The target is sporulation protein YqfC from an unclassified Anaerotignum, possibly a single domain of it. The site spans several strands and adjoining loops, mixing hydrophobic side chains, acidic groups and exposed backbone. The binder is a nanobody.

Target sequence: MDLRRGVTEALDLPKEIMLDLPLISLTGREEITVENHKGILTYGEESIRVGTKVGTLCIRGQDLGLKQLTGDALVITGKLIAIEFLT

Starting nanobody: QVQLAESGGGLVQPGGSLRLSCSASGGTSSIITMGWYRQAPGKQRELVASILASDSSVTNYADSVKGRFTISRDNVEKRVYLEMNNLKPEDTAVYYCNARSGRTRYWGQGTQVTVSS

Numbering is sequential along each chain and follows no antibody scheme. Every structure and effect described here is predicted, and none rests on binding measurements. Each candidate carries substitutions in the nanobody and is compared with the reference, the best design up to that point.

## Candidate 1: position 33

With Thr33 to Ile in CDR1, interaction with the target is predicted to be strongly disfavoured. Thr33 rests against the target's Tyr43, whereas the variant has no reliable docked arrangement. Isoleucine trades a hydroxyl for more hydrocarbon, but the contacts do not explain the loss.

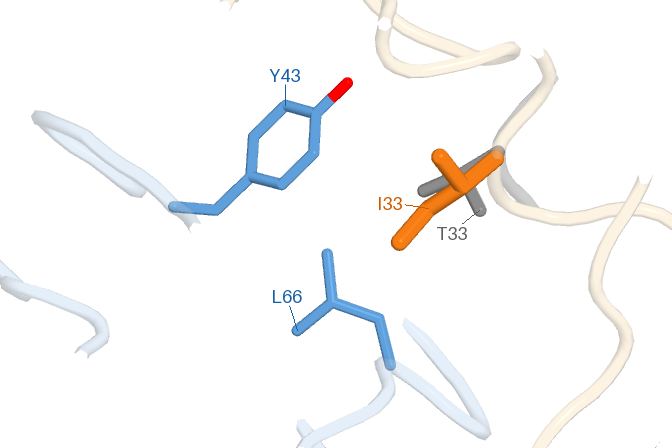
Thr33 to Ile near Tyr43 and Leu66, with the old side chain gray, the new one orange and target residues blue. In every panel, a dashed line is a polar contact in that particular model; the text counts only contacts that most of the models share.

## Candidate 2: position 100

Relative to the reference, Arg100 to Tyr in CDR3 greatly weakens the predicted association. Arg100 forms salt bridges with the target's Glu45 and Asp63 and a hydrogen bond to its Leu64 backbone. Neutral tyrosine cannot pair with these charges, which may be why no credible complex emerges.

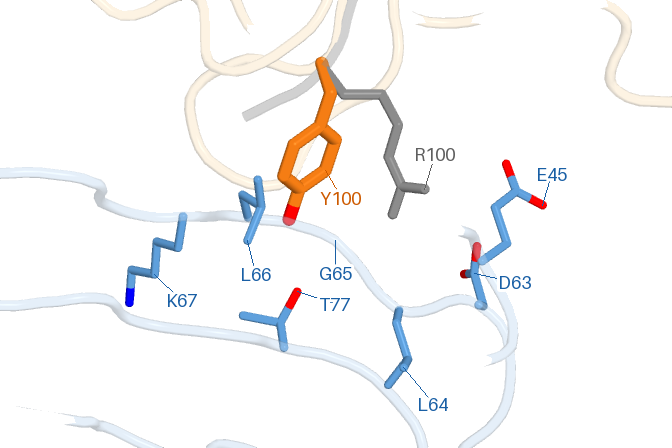
Arg100 to Tyr, overlaid on the reference pose, near the target's Glu45, Asp63 and Leu64.

## Candidate 3: position 105

There is reason to expect that Arg105 to Ser in CDR3 makes binding much weaker. Arg105 also pairs with the target's Glu45 and Asp63. Serine has neither the charge nor the reach, and the docking becomes uncertain, suggesting that this acidic patch needs both arginines.

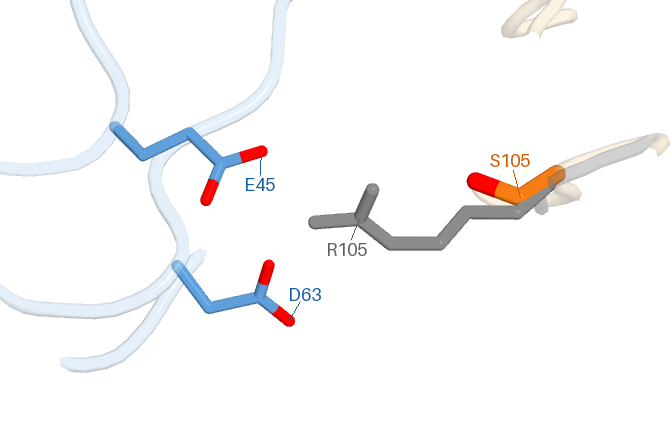
Arg105 to Ser, overlaid on the reference pose, beside the target's Glu45 and Asp63.

## Candidate 4: position 52

For Leu52 to Phe in CDR2, predicted binding drops sharply. Leu52 lies against the target's Ile40 and Leu69, and the variant finds no dependable placement. Phenylalanine is also hydrophobic, so its larger, rigid ring is the likelier problem.

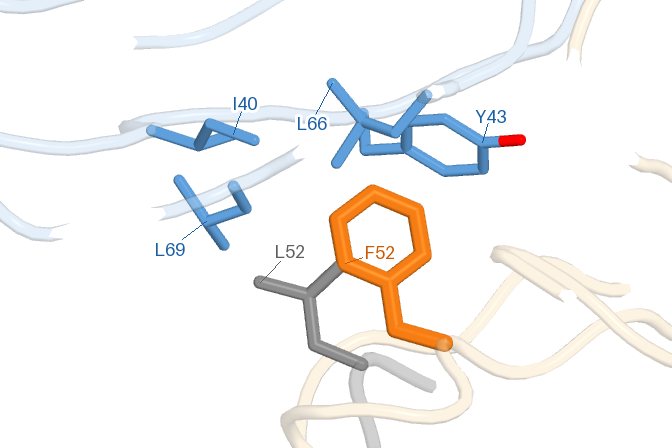
Leu52 to Phe among the target's Ile40, Tyr43, Leu66 and Leu69.

## Candidate 5: position 58

With Val58 to Ile in CDR2, the modelled interaction is favoured. Both side chains touch the target's Ile40, and the extra carbon may improve that hydrophobic fit. Elsewhere, Leu52 gains contact with the target's Leu66 and Arg100 packs against its Asp63, while Ser50 eases away from its Tyr43. This candidate becomes the reference.

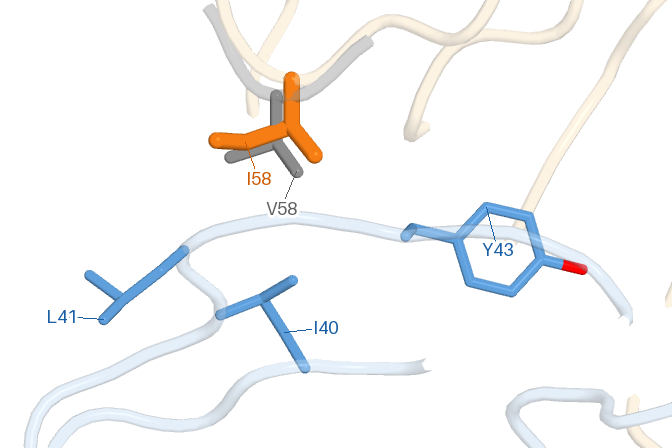
Val58 to Ile beside the target's Ile40, Leu41 and Tyr43.

## Candidate 6: position 33

Relative to the new reference, Thr33 to Ile greatly weakens the computed association. Threonine's contact with the target's Tyr43 again gives way to an unresolved complex, so Ile58 alone does not make this substitution tolerable.

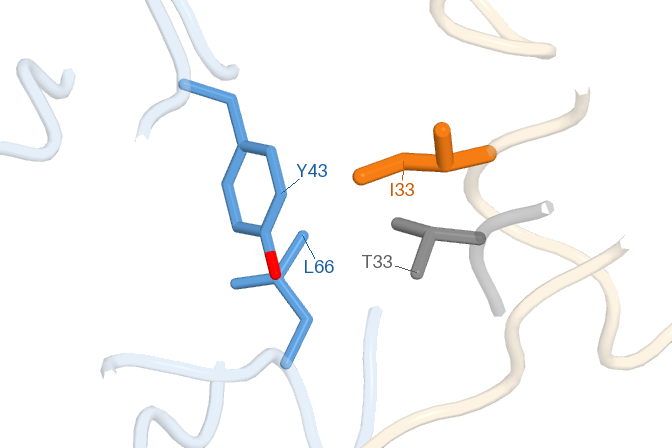
Thr33 to Ile near the target's Tyr43 and Leu66.

## Candidate 7: position 52

Leu52 to Ile is expected to make binding stronger. In the reference, leucine meets the target's Tyr43 and Leu66; isoleucine meets Ile40, Leu66 and Leu69. The nanobody's Thr33 also reaches that Leu66. Moving the branch closer to the backbone without adding bulk apparently suits this aliphatic surface. Ile52 joins Ile58 in the reference.

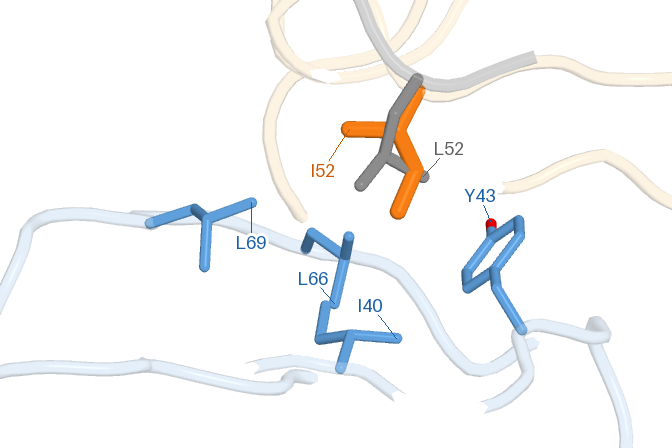
Leu52 to Ile among the target's Ile40, Tyr43, Leu66 and Leu69.

## Candidate 8: position 100

For Arg100 to His, predicted binding falls steeply. Arginine bridges the target's Glu45 and Asp63 and bonds to the backbone of Asp63 and Leu64. Histidine, shorter and mostly uncharged, probably cannot span this network, and no trustworthy pose results.

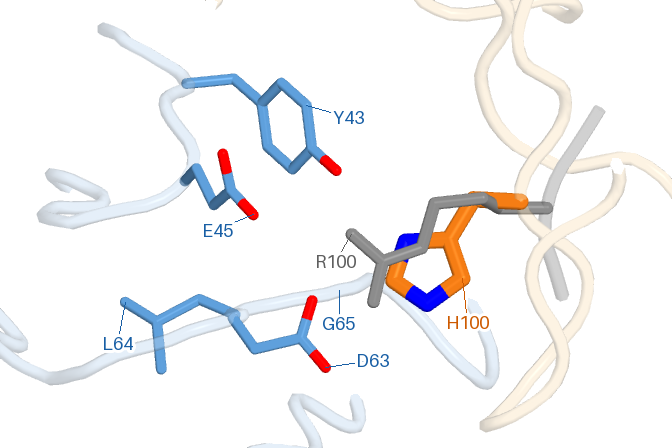
Arg100 to His near the target's Glu45, Asp63 and Leu64.

## Candidate 9: positions 100 and 105

With Arg100 to Asn and Arg105 to Lys, the modelled interaction is heavily disfavoured. Both arginines engage the target's Glu45 and Asp63, and the variant does not dock convincingly. Asparagine removes a charge, while lysine keeps one but offers fewer hydrogen-bond donors. Their separate effects cannot be told apart.

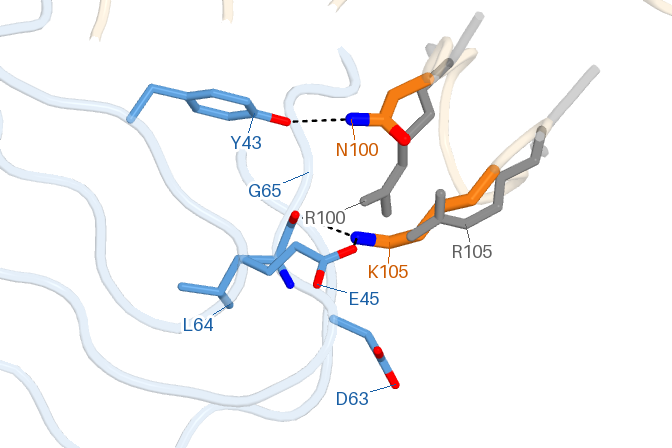
Arg100 to Asn and Arg105 to Lys near the target's Glu45 and Asp63.

## Candidate 10: position 103

Relative to the reference, Arg103 to Asn in CDR3 leaves the predicted association about the same. Arginine bonds to the backbone of the target's Glu30 and Gly78 and lies along Thr77 and Gly78. Asparagine instead hydrogen-bonds to Thr77, which may compensate. Charge seems dispensable here, though the reference keeps Arg103.

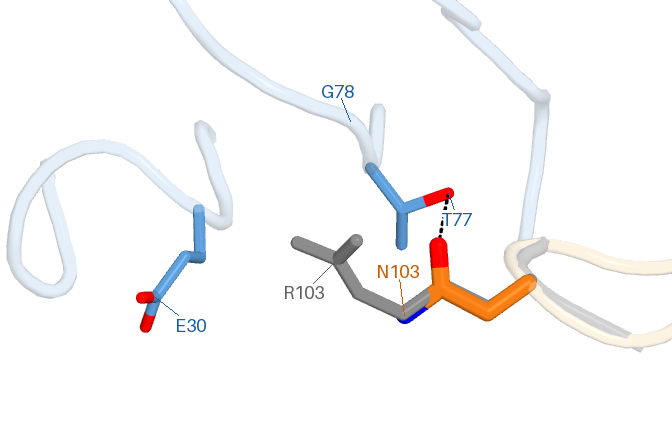
Arg103 to Asn beside the target's Glu30, Thr77 and Gly78.

## Candidate 11: position 50

There is reason to expect that Ser50 to Tyr in CDR2 makes binding far weaker. Serine only grazes the target's Tyr43, and the variant has no well-defined complex. A slight contact need not mean spare room: the added ring probably crowds the interface.

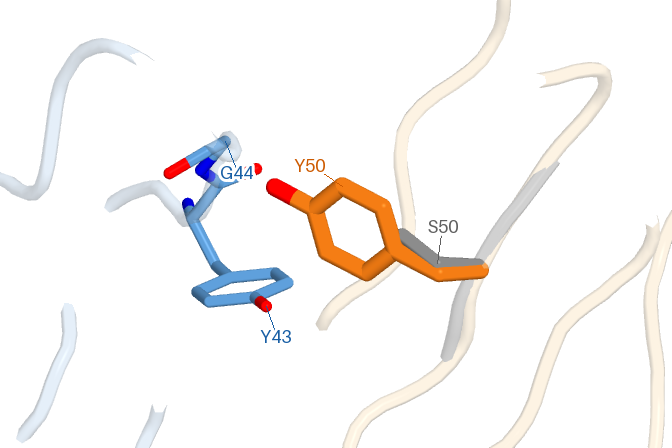
Ser50 to Tyr, overlaid on the reference pose, near the target's Tyr43 and Gly44.

## Candidate 12: positions 58 and 102

For Ile58 to Asp with Gly102 to Lys in CDR3, computed binding goes down sharply. Ile58 touches the target's Ile40, and Gly102 makes a backbone-to-backbone hydrogen bond with its Leu66. Either a charge against hydrocarbon or a long side chain at this close approach could explain the lack of a credible pose.

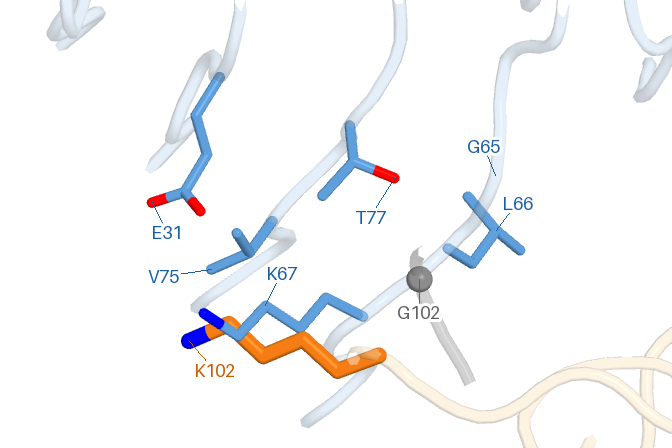
Gly102 to Lys, overlaid on the reference pose, near the target's Leu66, Lys67 and Thr77.

## Candidate 13: positions 33 and 101

With Thr33 to Ile and Ser101 to Asn in CDR3, interaction is predicted to be favoured. Ile33 keeps threonine's contacts with the target's Tyr43 and Leu66 and adds Gly65. Asn101, like serine, only brushes the target's Leu66 and Lys67. Arg100 gains a hydrogen bond to the target's Tyr43, and Ile52 shifts onto that ring from Ile40 and Leu66.

Ile33 fares badly in candidates 1 and 6, so its effect seems to depend on context, perhaps Ile52, Asn101 or both. Neither new substitution can be credited alone, and both enter the reference.

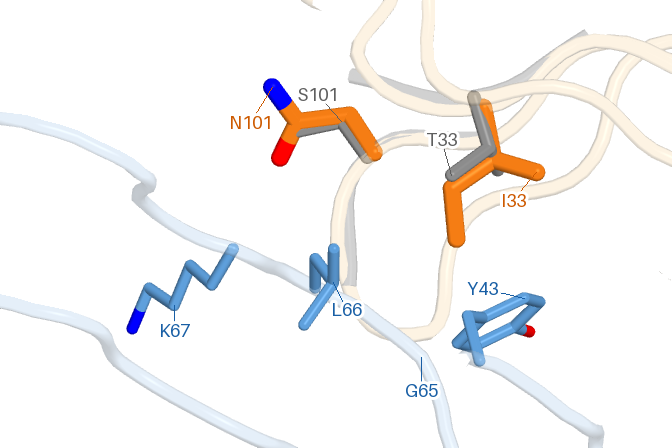
Thr33 to Ile and Ser101 to Asn beside the target's Tyr43, Gly65, Leu66 and Lys67.

## Candidate 14: positions 102 and 103

Relative to the reference, Gly102 to Tyr with Arg103 to His greatly weakens the modelled association. Gly102 bonds to the target's Leu66 backbone, and Arg103 engages its Glu30, now through a salt bridge too, along with Thr77 and Gly78. The variant cannot be placed reliably. Since position 103 tolerates asparagine, crowding at 102 is the likelier cause, though it is not isolated.

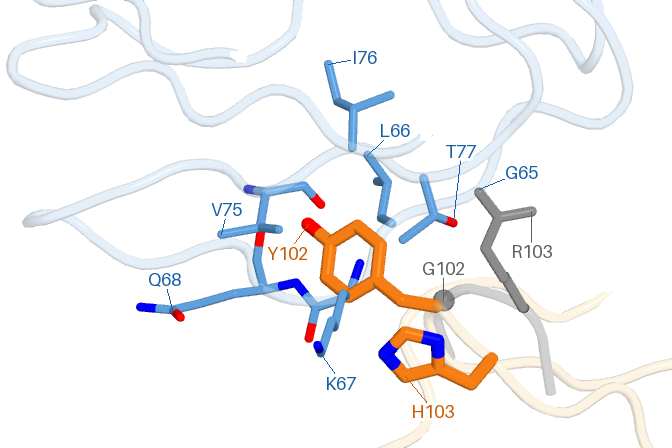
Gly102 to Tyr and Arg103 to His, overlaid on the reference pose, near the target's Leu66, Lys67 and Thr77.

## Candidate 15: positions 32 and 100

Ile32 to Leu in CDR1 with Arg100 to His is expected to make binding much weaker. Ile32 lies along the target's Leu66, Lys67 and Gln68, while Arg100 holds the acidic patch. No convincing complex forms. His100 alone does similar damage in candidate 8, so little can be concluded about Leu32.

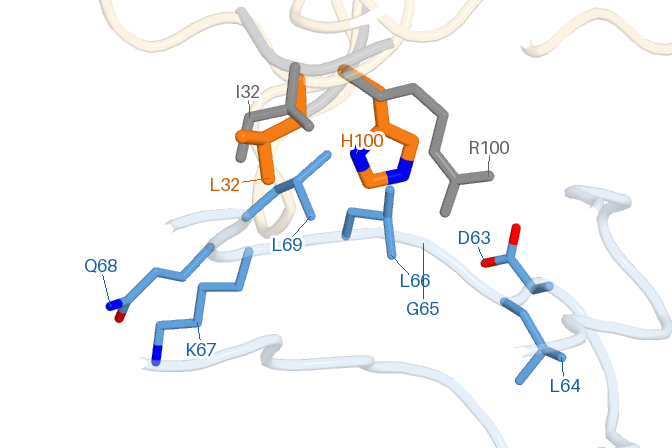
Ile32 to Leu and Arg100 to His, overlaid on the reference pose, along the target's Asp63 to Leu69.

## Candidate 16: position 33

For Ile33 to Val, predicted binding stays roughly level. Valine retains the target's Tyr43 and Leu66 but not Gly65, and Arg100 loses its hydrogen bond to that tyrosine. Those two lost contacts therefore appear to matter little. The reference keeps Ile33.

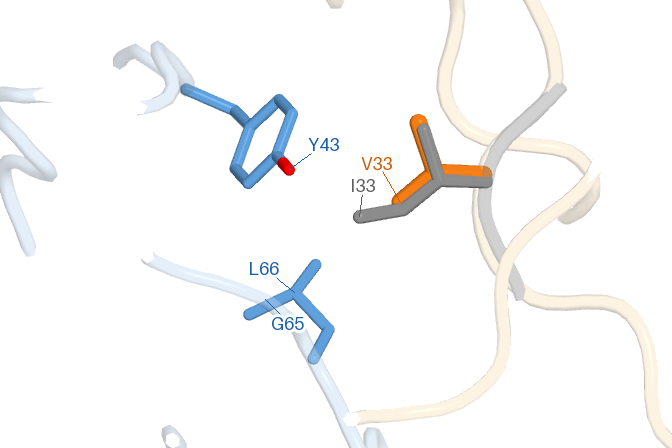
Ile33 to Val beside the target's Tyr43, Gly65 and Leu66.

## Candidate 17: positions 58 and 105

With Ile58 to Phe and Arg105 to Lys, the computed interaction is strongly disfavoured. Phe58 keeps the target's Ile40 but loses Thr42, and Lys105 pairs with its Asp63 but no longer Glu45. Ile52 regains the target's Leu66, evidently not enough to compensate. Ring bulk, the missing salt bridge or both may be responsible.

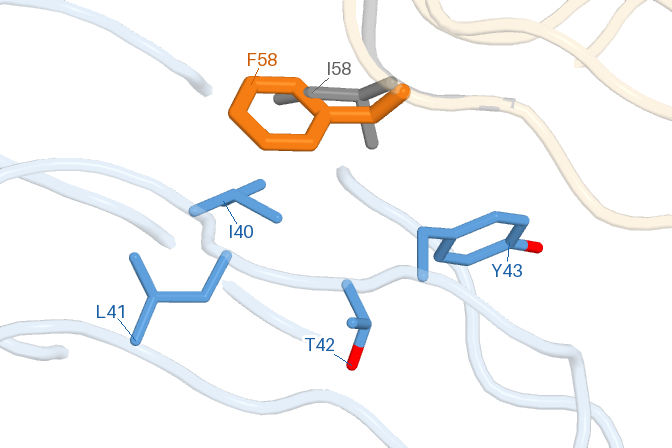
Ile58 to Phe beside the target's Ile40, Thr42 and Tyr43.

## Candidate 18: positions 100 and 101

Relative to the reference, Arg100 to Lys with Asn101 to Trp weakens the predicted association. Lysine pairs with the target's Asp63 and touches Gly65, but loses the Glu45 salt bridge and the hydrogen bonds to Tyr43 and the backbone. Where asparagine makes only slight contact, Trp101 rests on the target's Lys67 and bonds to its backbone. Gly102 gains a bond to the target's Thr77 as Arg103 leaves it. Although the substitutions are not separated, the gains probably fail to replace arginine's network.

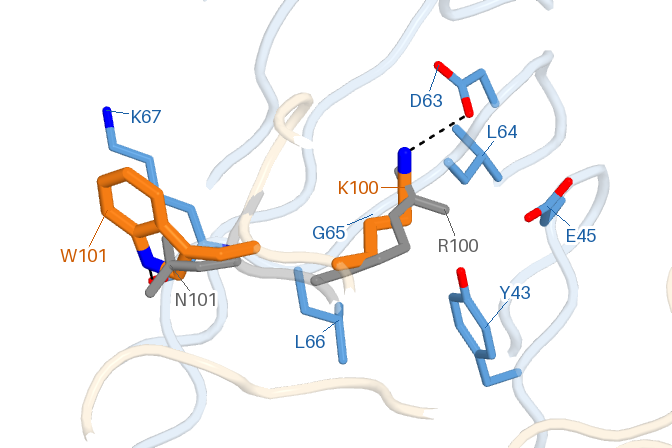
Arg100 to Lys and Asn101 to Trp near the target's Glu45, Asp63 and Lys67.

## What the target asks of a binder

The best design is candidate 13, carrying Thr33 to Ile, Leu52 to Ile, Val58 to Ile and Ser101 to Asn. It is predicted to bind far better than the starting nanobody, with moderate confidence in the modelled interface.

Final nanobody: QVQLAESGGGLVQPGGSLRLSCSASGGTSSIIIMGWYRQAPGKQRELVASIIASDSSITNYADSVKGRFTISRDNVEKRVYLEMNNLKPEDTAVYYCNARNGRTRYWGQGTQVTVSS

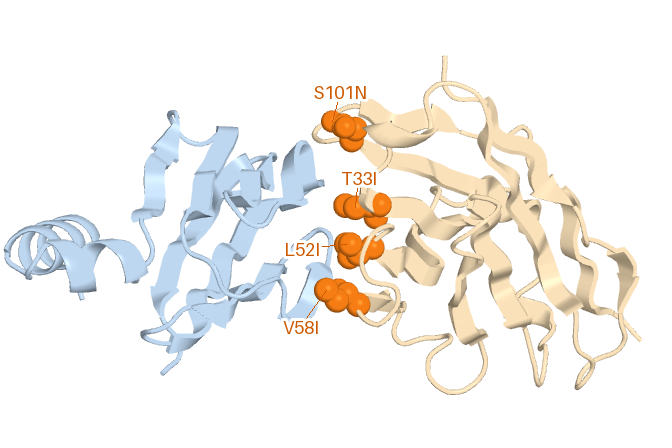
The final complex, with the target pale blue, the nanobody pale orange and side chains that differ from the start as orange spheres.

The predictions favour arginine at nanobody positions 100 and 105, where each can engage both Glu45 and Asp63 of the target. Every candidate replacing either fares worse, including those with lysine, although lysine appears only alongside other substitutions.

Around the target's Ile40, Tyr43 and Leu66, they favour compact aliphatic side chains: isoleucine at 52 and 58, and isoleucine or valine at 33 when Ile52 and Asn101 are present. The nanobody's Ile32, Tyr37 and Asn60 also line the interface, but their requirements remain open. Position 103 accepts arginine or asparagine.

The predictions argue against aromatic bulk at 50 and 52 and, less certainly, against a ring or an acid at 58. They also suggest keeping glycine at 102, where the two backbones meet.